# Nanobody design against a bacterial DUF1330 domain-containing protein

Target, a DUF1330 domain-containing protein: MSVYCIGRLTIRDPSWLEEYGPPTQDLVEKHGGRYLVRGGAMEQREGEGPLPDSMVMLEFPTKEQAIAWHEDPDYAPLRALRDSGSSLDFVLVEGTD

Starting nanobody, numbered sequentially rather than by an antibody scheme: QVQLVESGGGSVQAGGSLRLSCAASGNTLTVYTYGWFRQAPGKEREGVAALLTIINKPYYADSVKGRFTVSLDNAKNTVYLQMNSLKPEDTALYYCAAAVYVDEDEMLDASKYKYWGQGTQVTVSA

Folding the sequences together gives this model.
Amino acid sequence: MSVYCIGRLTIRDPSWLEEYGPPTQDLVEKHGGRYLVRGGAMEQREGEGPLPDSMVMLEFPTKEQAIAWHEDPDYAPLRALRDSGSSLDFVLVEGTD
Amino acid sequence: QVQLVESGGGSVQAGGSLRLSCAASGNTLTVYTYGWFRQAPGKEREGVAALLTIINKPYYADSVKGRFTVSLDNAKNTVYLQMNSLKPEDTALYYCAAAVYVDEDEMLDASKYKYWGQGTQVTVSA
């Protein structure tokens, strides 16, 4: 049963991406995950609320792997770095399969 | 780690259009910045357009604003440069480049890019 991590990112200063991007991708892969969406173009089809600056979506084979990634001690400093220049609303959603 | 291959160059008359493609392969999820650069004979390489992928934000040289559009097709890992209203002064060898990240005020600075394609020739006749 796949699990999806869905993030709405507001970016004040994108400079954190340089140190954040590659090692975060490595950690996602370490825990068996993959990116499905990483900042692609967005089109608002319904609703009147503001769009985020970016959307991210990850897929993990299990909930345990997604949580293991998110709670990996090596991710903690990367999360802090991301927070230094952005704000993230991030949810874990179980898939239907 | 990242390989870039440009295509779509050619000859066109002034006022015409061309679309350049830059196919990216390898570890493409490690890069957040793509750029298009050009070098005319006897001139230094100059930045034309760039894209900060995470926020889908384009950057353009003043000489091409309103005429050129940079975009990314994530499904194909391909960066495009749509060039409209071409002028003879747009004649150059065009290069695609990529980097993990480039500061927003340096997006058109070629020295900040790590990965480079081989170039594709664009020739605009009067």
């Amino acid at each position: 049963m796949s699990v999806y991590c869905i993030g709405r990112l507001t970016i004040r200063d994108p400079s954190w991406l340089e140190e954040y991007g590659p090692p975060t991708q490595d950690l996602v892969e370490k825990h068996g995950g993959r990116y499905l969406v990483r900042g692609g173009a967005m089109e608002q089809r319904e609703g009147e609320g503001p769009l985020p600056d970016s959307m991210v979506m990850l897929e993990f084979p299990t909930k345990e792997q997604a949580i293991a990634w998110h709670e990996d001690p090596d991710y903690a400093p990367l999360r802090a770095l991301r927070d230094s220049g952005s704000s993230l609303d991030f949810v874990l959603v179980e898939g239907t399969d | 780690q990242v390989q870039l291959v440009e295509s779509g160059g050619g000859s066109v008359q002034a006022g015409g259009s061309l679309r350049l493609s830059c196919a990216a392969s390898g570890n493409t999820l490690t890069v957040y910045t793509y750029g298009w650069f050009r070098q005319a004979p006897g001139k230094e390489r100059e930045g034309v357009a760039a894209l900060l992928t995470i926020i889908n934000k384009p950057y353009y040289a003043d000489s091409v604003k309103g005429r050129f559009t940079v975009s990314l097709d994530n499904a194909k890992n391909t960066v495009y440069l749509q060039m409209n209203s071409l002028k003879p002064e747009d004649t150059a060898l065009y290069y695609c480049a990529a980097a993990v990240y480039v500061d927003e005020d340096e997006m058109l600075d070629a020295s900040k890019y790590k990965y480079w394609g081989q170039g594709t020739q664009v020739t605009v006749s009067a």

All structures and outcomes described here are computed predictions, not laboratory measurements.

## CDR2 and the neighbouring aromatic side chains

The first mutant, I55L in CDR2, outperformed the starting design in silico. Leu55 rested against the target's Ile11 and Asp53, just as Ile55 had. The two side chains differ only in where they branch, so leucine may have fitted this spot more comfortably, though the contacts did not show why. The edit was carried forward.

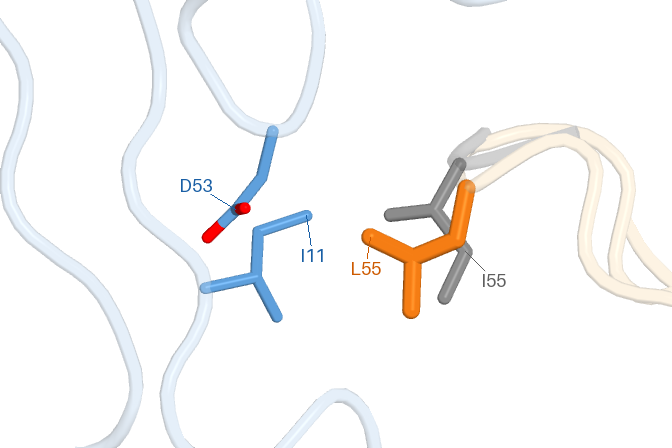
The I55L edit beside target Ile11 and Asp53, with the old side chain in gray, the new one in orange and target residues in blue. Only one of the repeated predictions is pictured each time, with dashes for its possible hydrogen bonds; a bond that most other predictions lack is treated as absent in the text.

Y32E/Y101R, in CDR1 and CDR3, underperformed the best design so far by a wide margin. Tyr32 had lain against the target's Leu17, Gly21 and Arg38, and Tyr101 against its Pro14, Ser15, Leu17 and Glu18. With both rings replaced by flexible, charged side chains, the nanobody could not be placed reliably. Stripping the aromatic cover from Leu17 was a plausible cause, but the cost could not be divided between the edits.

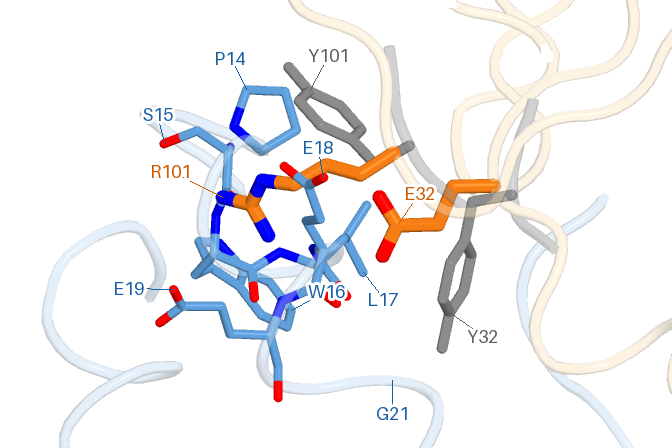
Y32E/Y101R laid onto the earlier design's pose, near target Pro14, Ser15, Leu17, Glu18 and Gly21.

With T30S/I54F, the mutant outperformed the best design so far in silico and took its place. In CDR2, Phe54 kept isoleucine's contacts with target Ile11, Leu17 and Arg38 and its backbone hydrogen bond to target Ser54, while also reaching Leu9, Trp16 and Val56. The ring appeared to fill a largely hydrophobic pocket between strands and helix. In CDR1, Thr30 had leaned on target Pro22, whereas Ser30 only grazed the surface.

Elsewhere, the binder gained hydrogen bonds from Asn27 to Gln25 and from Tyr32 to Arg38, and its Leu55 left target Asp53. Fuller packing at position 54 was an attractive explanation, but neither edit was tested alone.

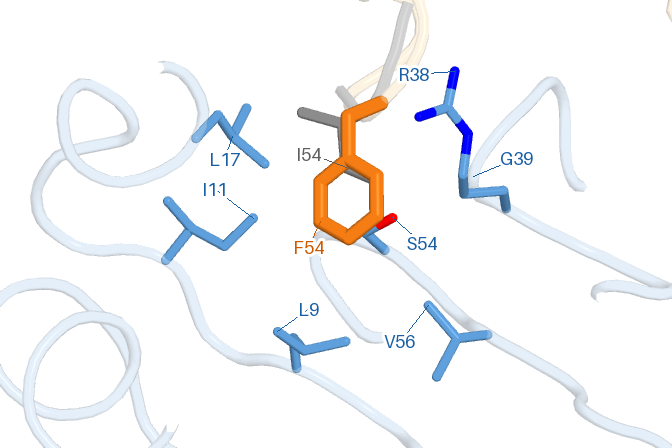
I54F among target Leu9, Ile11, Leu17, Arg38, Ser54 and Val56.

Y32A underperformed heavily in silico. Tyr32 had covered target Leu17, Gly21 and Arg38 and hydrogen-bonded to the arginine, whereas alanine made no lasting contact. The binder's Val31 also lost its backbone hydrogen bond to Arg38, although Leu55 returned to target Asp53. As a single edit, this showed that the side chain at position 32 mattered, probably because a methyl group could not span the same surface.

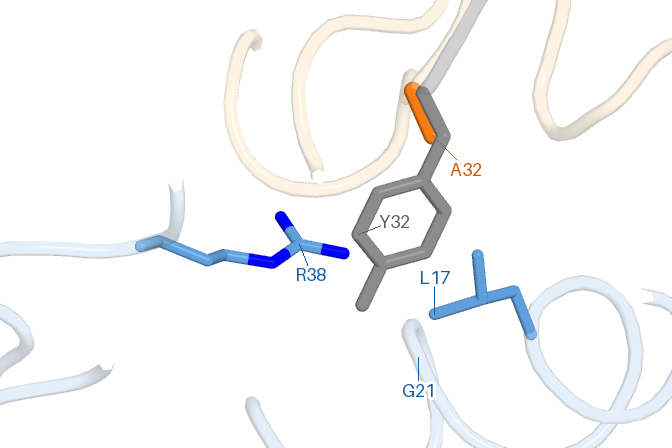
Y32A opposite target Leu17, Gly21 and Arg38.

The CDR2 mutant F54G/N56S fell far below the best design so far in silico, and no dependable binding mode emerged. Glycine removed the ring that had occupied the pocket around target Leu9, Ile11 and Val56, and serine shortened a side chain that had touched the target's Gly40 and Ala41 loop. An emptied pocket and a looser backbone seemed the likelier causes, though N56S may have contributed.

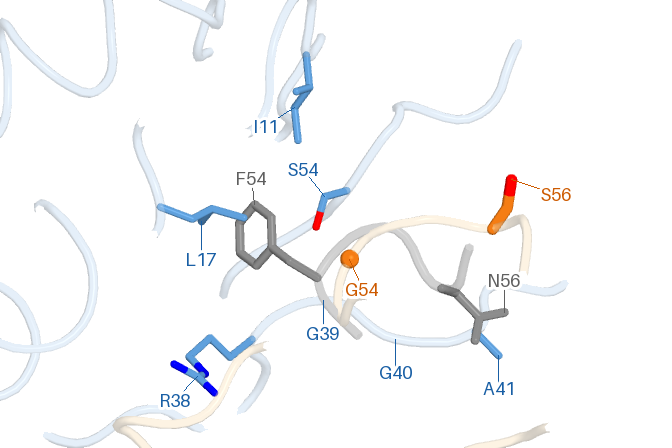
F54G/N56S laid onto the earlier design's pose, near target Ile11, Leu17, Arg38, Gly40 and Ala41.

## CDR1 along the target's helix and Arg38

Y32H also underperformed in silico. Histidine still touched target Leu17 but lacked tyrosine's contacts with Gly21 and Arg38. The binder's Ser30 picked up packing against Pro22 and hydrogen bonds to Gln25 and Arg38, while Leu29 lost its packing and Val31 its backbone bond to that arginine. A smaller, more polar ring apparently covered this site less well, and the new serine contacts did not compensate.

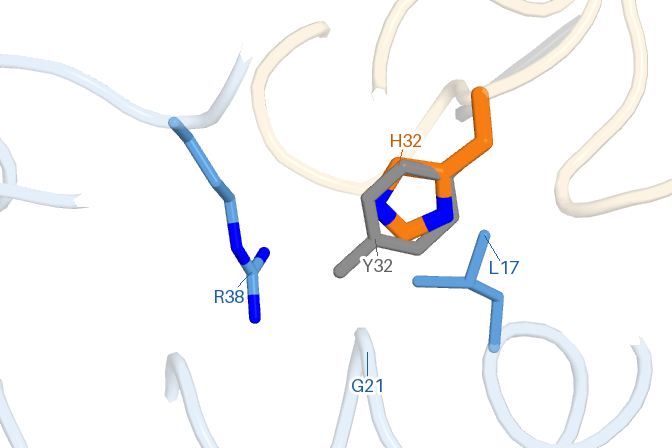
Y32H with target Leu17, Gly21 and Arg38.

N27S performed about as well in silico as the best design so far and was not kept. The shorter serine gave up Asn27's hydrogen bond to target Gln25, and the binder's Leu29 slipped off Tyr35. That hydrogen bond seemed to add little, as is common where water can satisfy both partners instead.

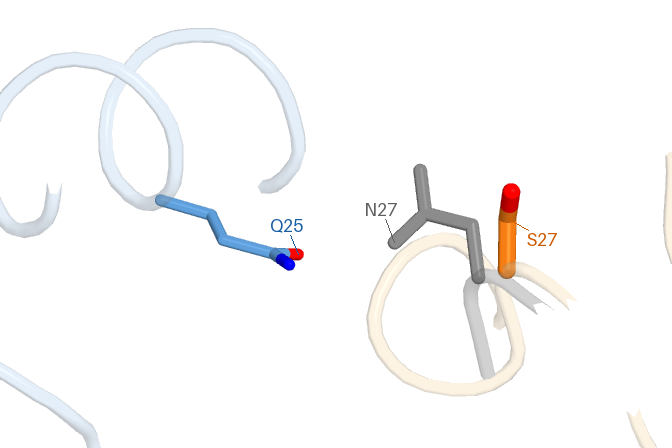
N27S near target Gln25.

The next mutant, Y32D, underperformed the best design so far. In the model, aspartate formed a salt bridge with target Arg38 and still touched Leu17, but it left Gly21, and the backbones of the binder's Leu29 and Val31 both lost their hydrogen bonds to Arg38. Pairing charges evidently did not replace a broad ring, perhaps because a carboxylate is costly to shield from water beside a leucine.

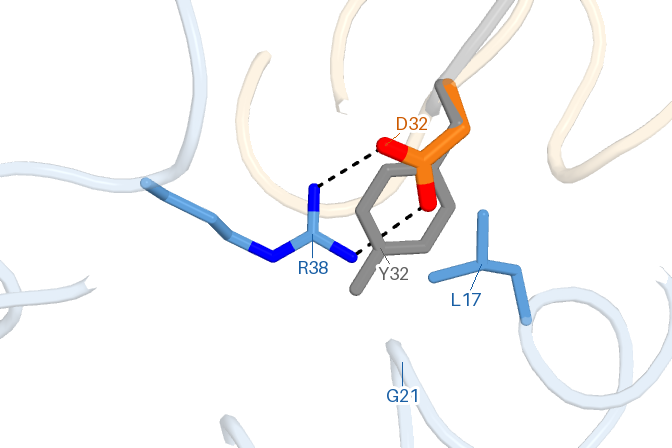
Y32D beside target Leu17, Gly21 and Arg38.

S30F likewise underperformed in silico. Where serine had only brushed target Pro22, Gln25 and Arg38, phenylalanine settled against Gly21 and Pro22. Meanwhile the binder's Leu29 lost its packing against Tyr35 and Arg38. The added bulk may have gained surface on the helix at the price of dislodging a better-placed neighbour.

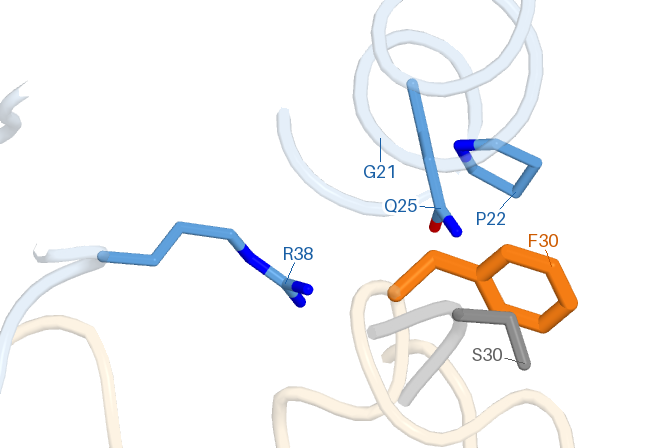
S30F near target Gly21, Pro22, Gln25 and Arg38.

For L29F/F54G, the in silico result was far worse than for the best design so far. Leu29 had fitted against target Gln25, Tyr35 and Arg38, and Phe54 had filled the hydrophobic pocket, but the mutant had no trustworthy docked position. Both mutants containing F54G had fared this way, which pointed toward the missing ring without isolating it. Whether position 29 could accept phenylalanine remained unknown.

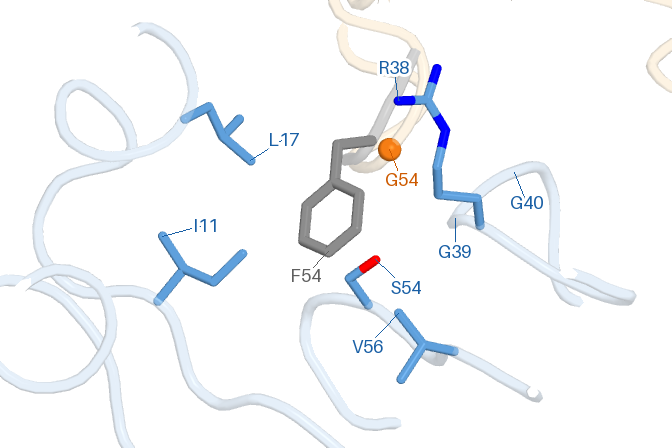
F54G laid onto the earlier design's pose, near target Ile11, Leu17, Arg38, Ser54 and Val56.

Y32T/V100S underperformed severely in silico, and its placement on the target was uncertain. Small hydroxyl-bearing side chains replaced both the CDR1 ring and the CDR3 valine that had rested on target Glu18 and Pro22. Less nonpolar surface was thus available to meet the helix. Earlier results made Y32T a likely contributor, while the share due to V100S was unresolved.

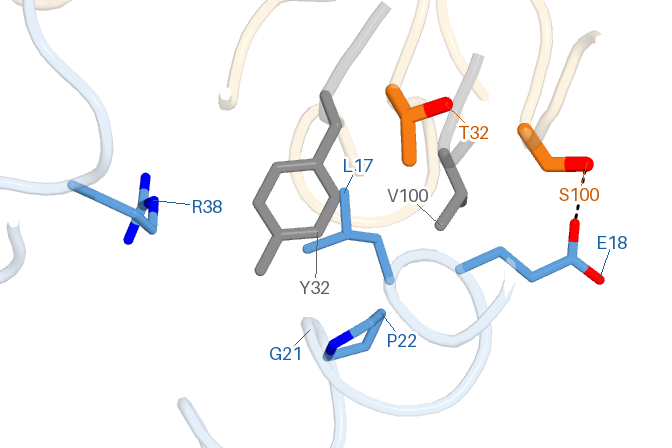
Y32T/V100S with target Leu17, Glu18, Gly21, Pro22 and Arg38.

Combining CDR1 and CDR3 edits, S30G/D103M underperformed the best design so far in silico. Gly30 exchanged serine's glancing contacts for a backbone hydrogen bond to target Gln25, and the binder's Val31 lost its bond to Arg38. Asp103 had just skimmed target Ser15, and methionine found no steady partner. Extra loop flexibility or an unused hydrophobic side chain could each have been responsible.

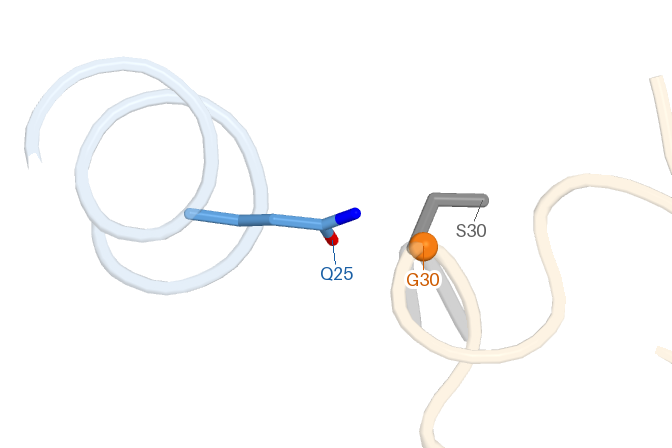
S30G near target Gln25.

V31H, too, underperformed in silico. Val31 had engaged target Arg38 only through its backbone, and His31 held no persistent contact. The binder's Ser30 moved onto Pro22 while Leu29 came away from Tyr35. Since valine's side chain had not packed against the target, its role may have been to support the shape of CDR1.

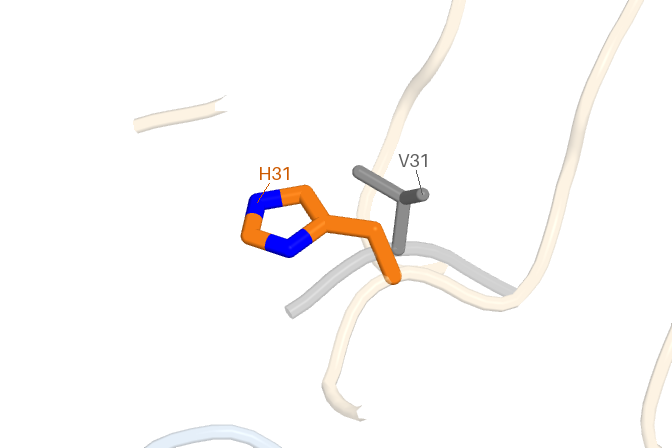
V31H, with no target residue close enough to be drawn.

## Around Arg38 and the edges of the interface

T53D in CDR2 neither outperformed nor underperformed in silico, so threonine stayed. The binder's Asp53 preserved the backbone-to-backbone hydrogen bond with target Gly40 and added a salt bridge to Arg38. However, its Tyr32 lost the hydrogen bond to Arg38, and Phe54 lost contact with Trp16. The gain and losses may have cancelled.

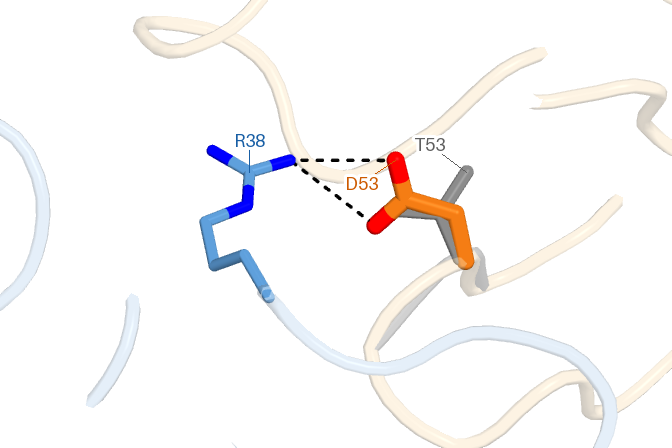
T53D beside target Arg38.

V100I came out roughly level with the best design so far in silico and was set aside. Isoleucine lay against target Glu18 and Pro22 as valine had. Its extra carbon reached no new partner, suggesting that either branched hydrophobic side chain suited this part of the helix.

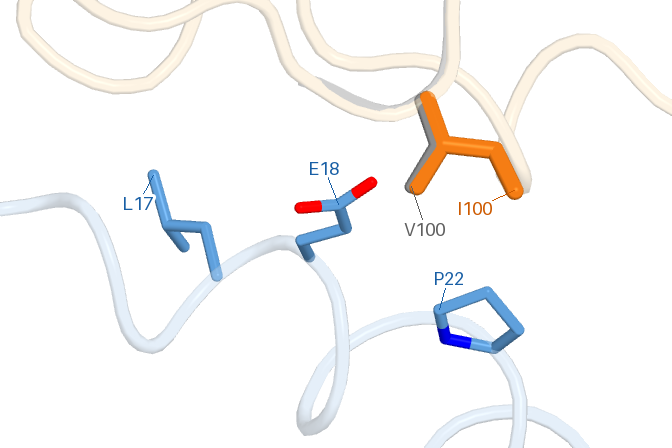
V100I near target Leu17, Glu18 and Pro22.

Y32F outperformed the best design so far in silico and was carried forward. Phenylalanine retained the packing against target Leu17, Gly21 and Arg38, but without a hydroxyl it gave up the hydrogen bond to Arg38. The binder's Val31 also lost its backbone bond there, while Phe54 gained contact with Gly39 and framework Asn74 hydrogen-bonded to that glycine's backbone.

Alongside the alanine, histidine and aspartate results, this suggested that the broad nonpolar ring was what counted at position 32. It also showed that the Val31 bond, lost in several poorer mutants, was not essential.

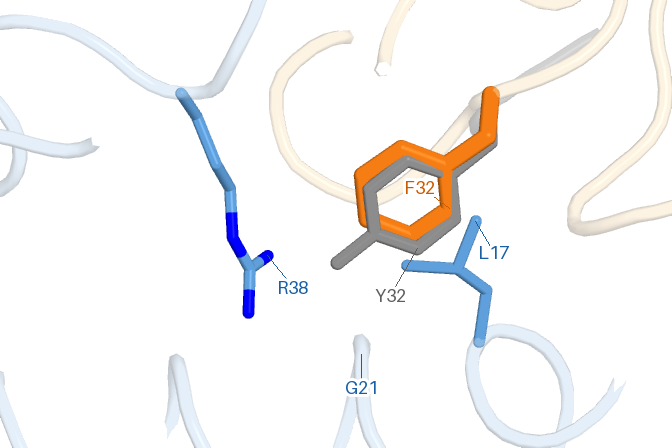
Y32F against target Leu17, Gly21 and Arg38.

N27D made no appreciable difference in silico and was not adopted. Like serine earlier, aspartate failed to hold Asn27's hydrogen bond to target Gln25. The binder's Ser30 gained hydrogen bonds to Arg38 and the Gly21 backbone, while Leu29 lost its backbone bond to Arg38. These polar contacts seemed able to rearrange at little cost.

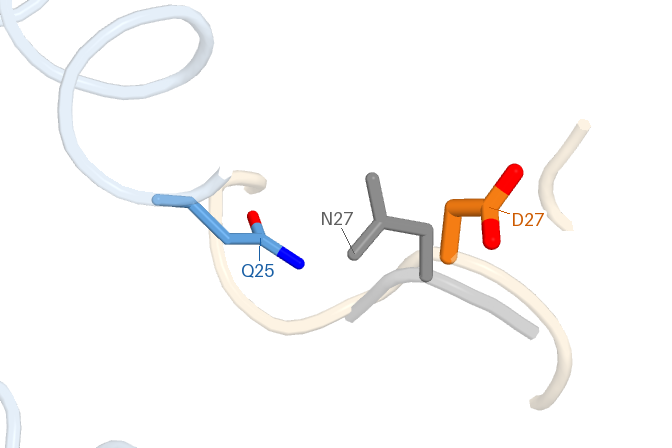
N27D near target Gln25.

L55A underperformed the best design so far by a large margin in silico. Leu55's only steady partner had been target Ile11, yet with alanine the complex could not be modelled with confidence. Leucine may have closed off the edge of the Phe54 pocket or steadied CDR2, so its sparse contacts understated its importance.

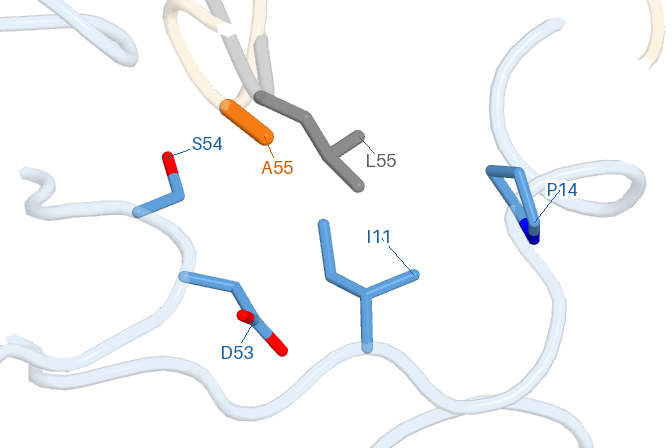
L55A near target Ile11, Pro14, Asp53 and Ser54.

## What the target wants from a binder

The best design overall carried T30S/Y32F/I54F/I55L. It far outperformed the starting nanobody in silico, and its interface was predicted with confidence.

Final sequence: QVQLVESGGGSVQAGGSLRLSCAASGNTLSVFTYGWFRQAPGKEREGVAALLTFLNKPYYADSVKGRFTVSLDNAKNTVYLQMNSLKPEDTALYYCAAAVYVDEDEMLDASKYKYWGQGTQVTVSA

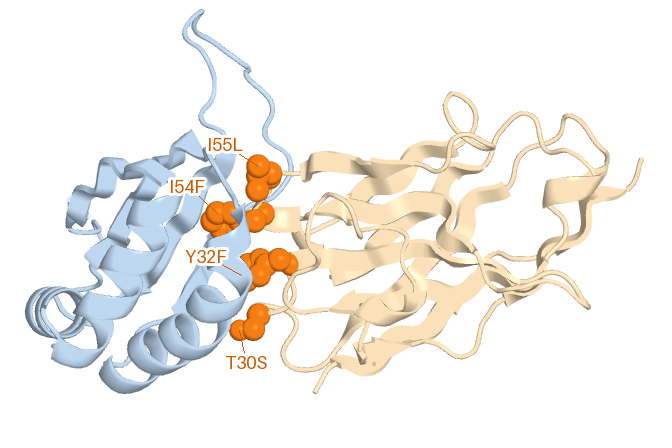
The final complex, with the target in pale blue, the binder in pale orange and side chains that differ from the start as orange spheres.

The predictions favored a hydrophobic core built on binder positions 32, 54 and 55. Position 32 did best with phenylalanine across target Leu17, Gly21 and Arg38, and position 55 with leucine against Ile11. Phenylalanine at 54 filled the pocket lined by Leu9, Ile11, Trp16, Leu17 and Val56, although it was only ever changed alongside another edit.

Around that core, the predictions favored a small residue such as serine at binder position 30, valine at 31, and valine or isoleucine at 100. Leu29 and Tyr101 packed broadly and seemed worth retaining, but neither was tested alone. Positions 27 and 53 tolerated the polar replacements tried.

The predictions argued against small or strongly polar side chains at 32, trimming the hydrophobic tip of CDR2, and adding bulk at 30 or 31. Neither salt bridge to target Arg38 brought an improvement, so the models favored well-fitted nonpolar packing over added charge.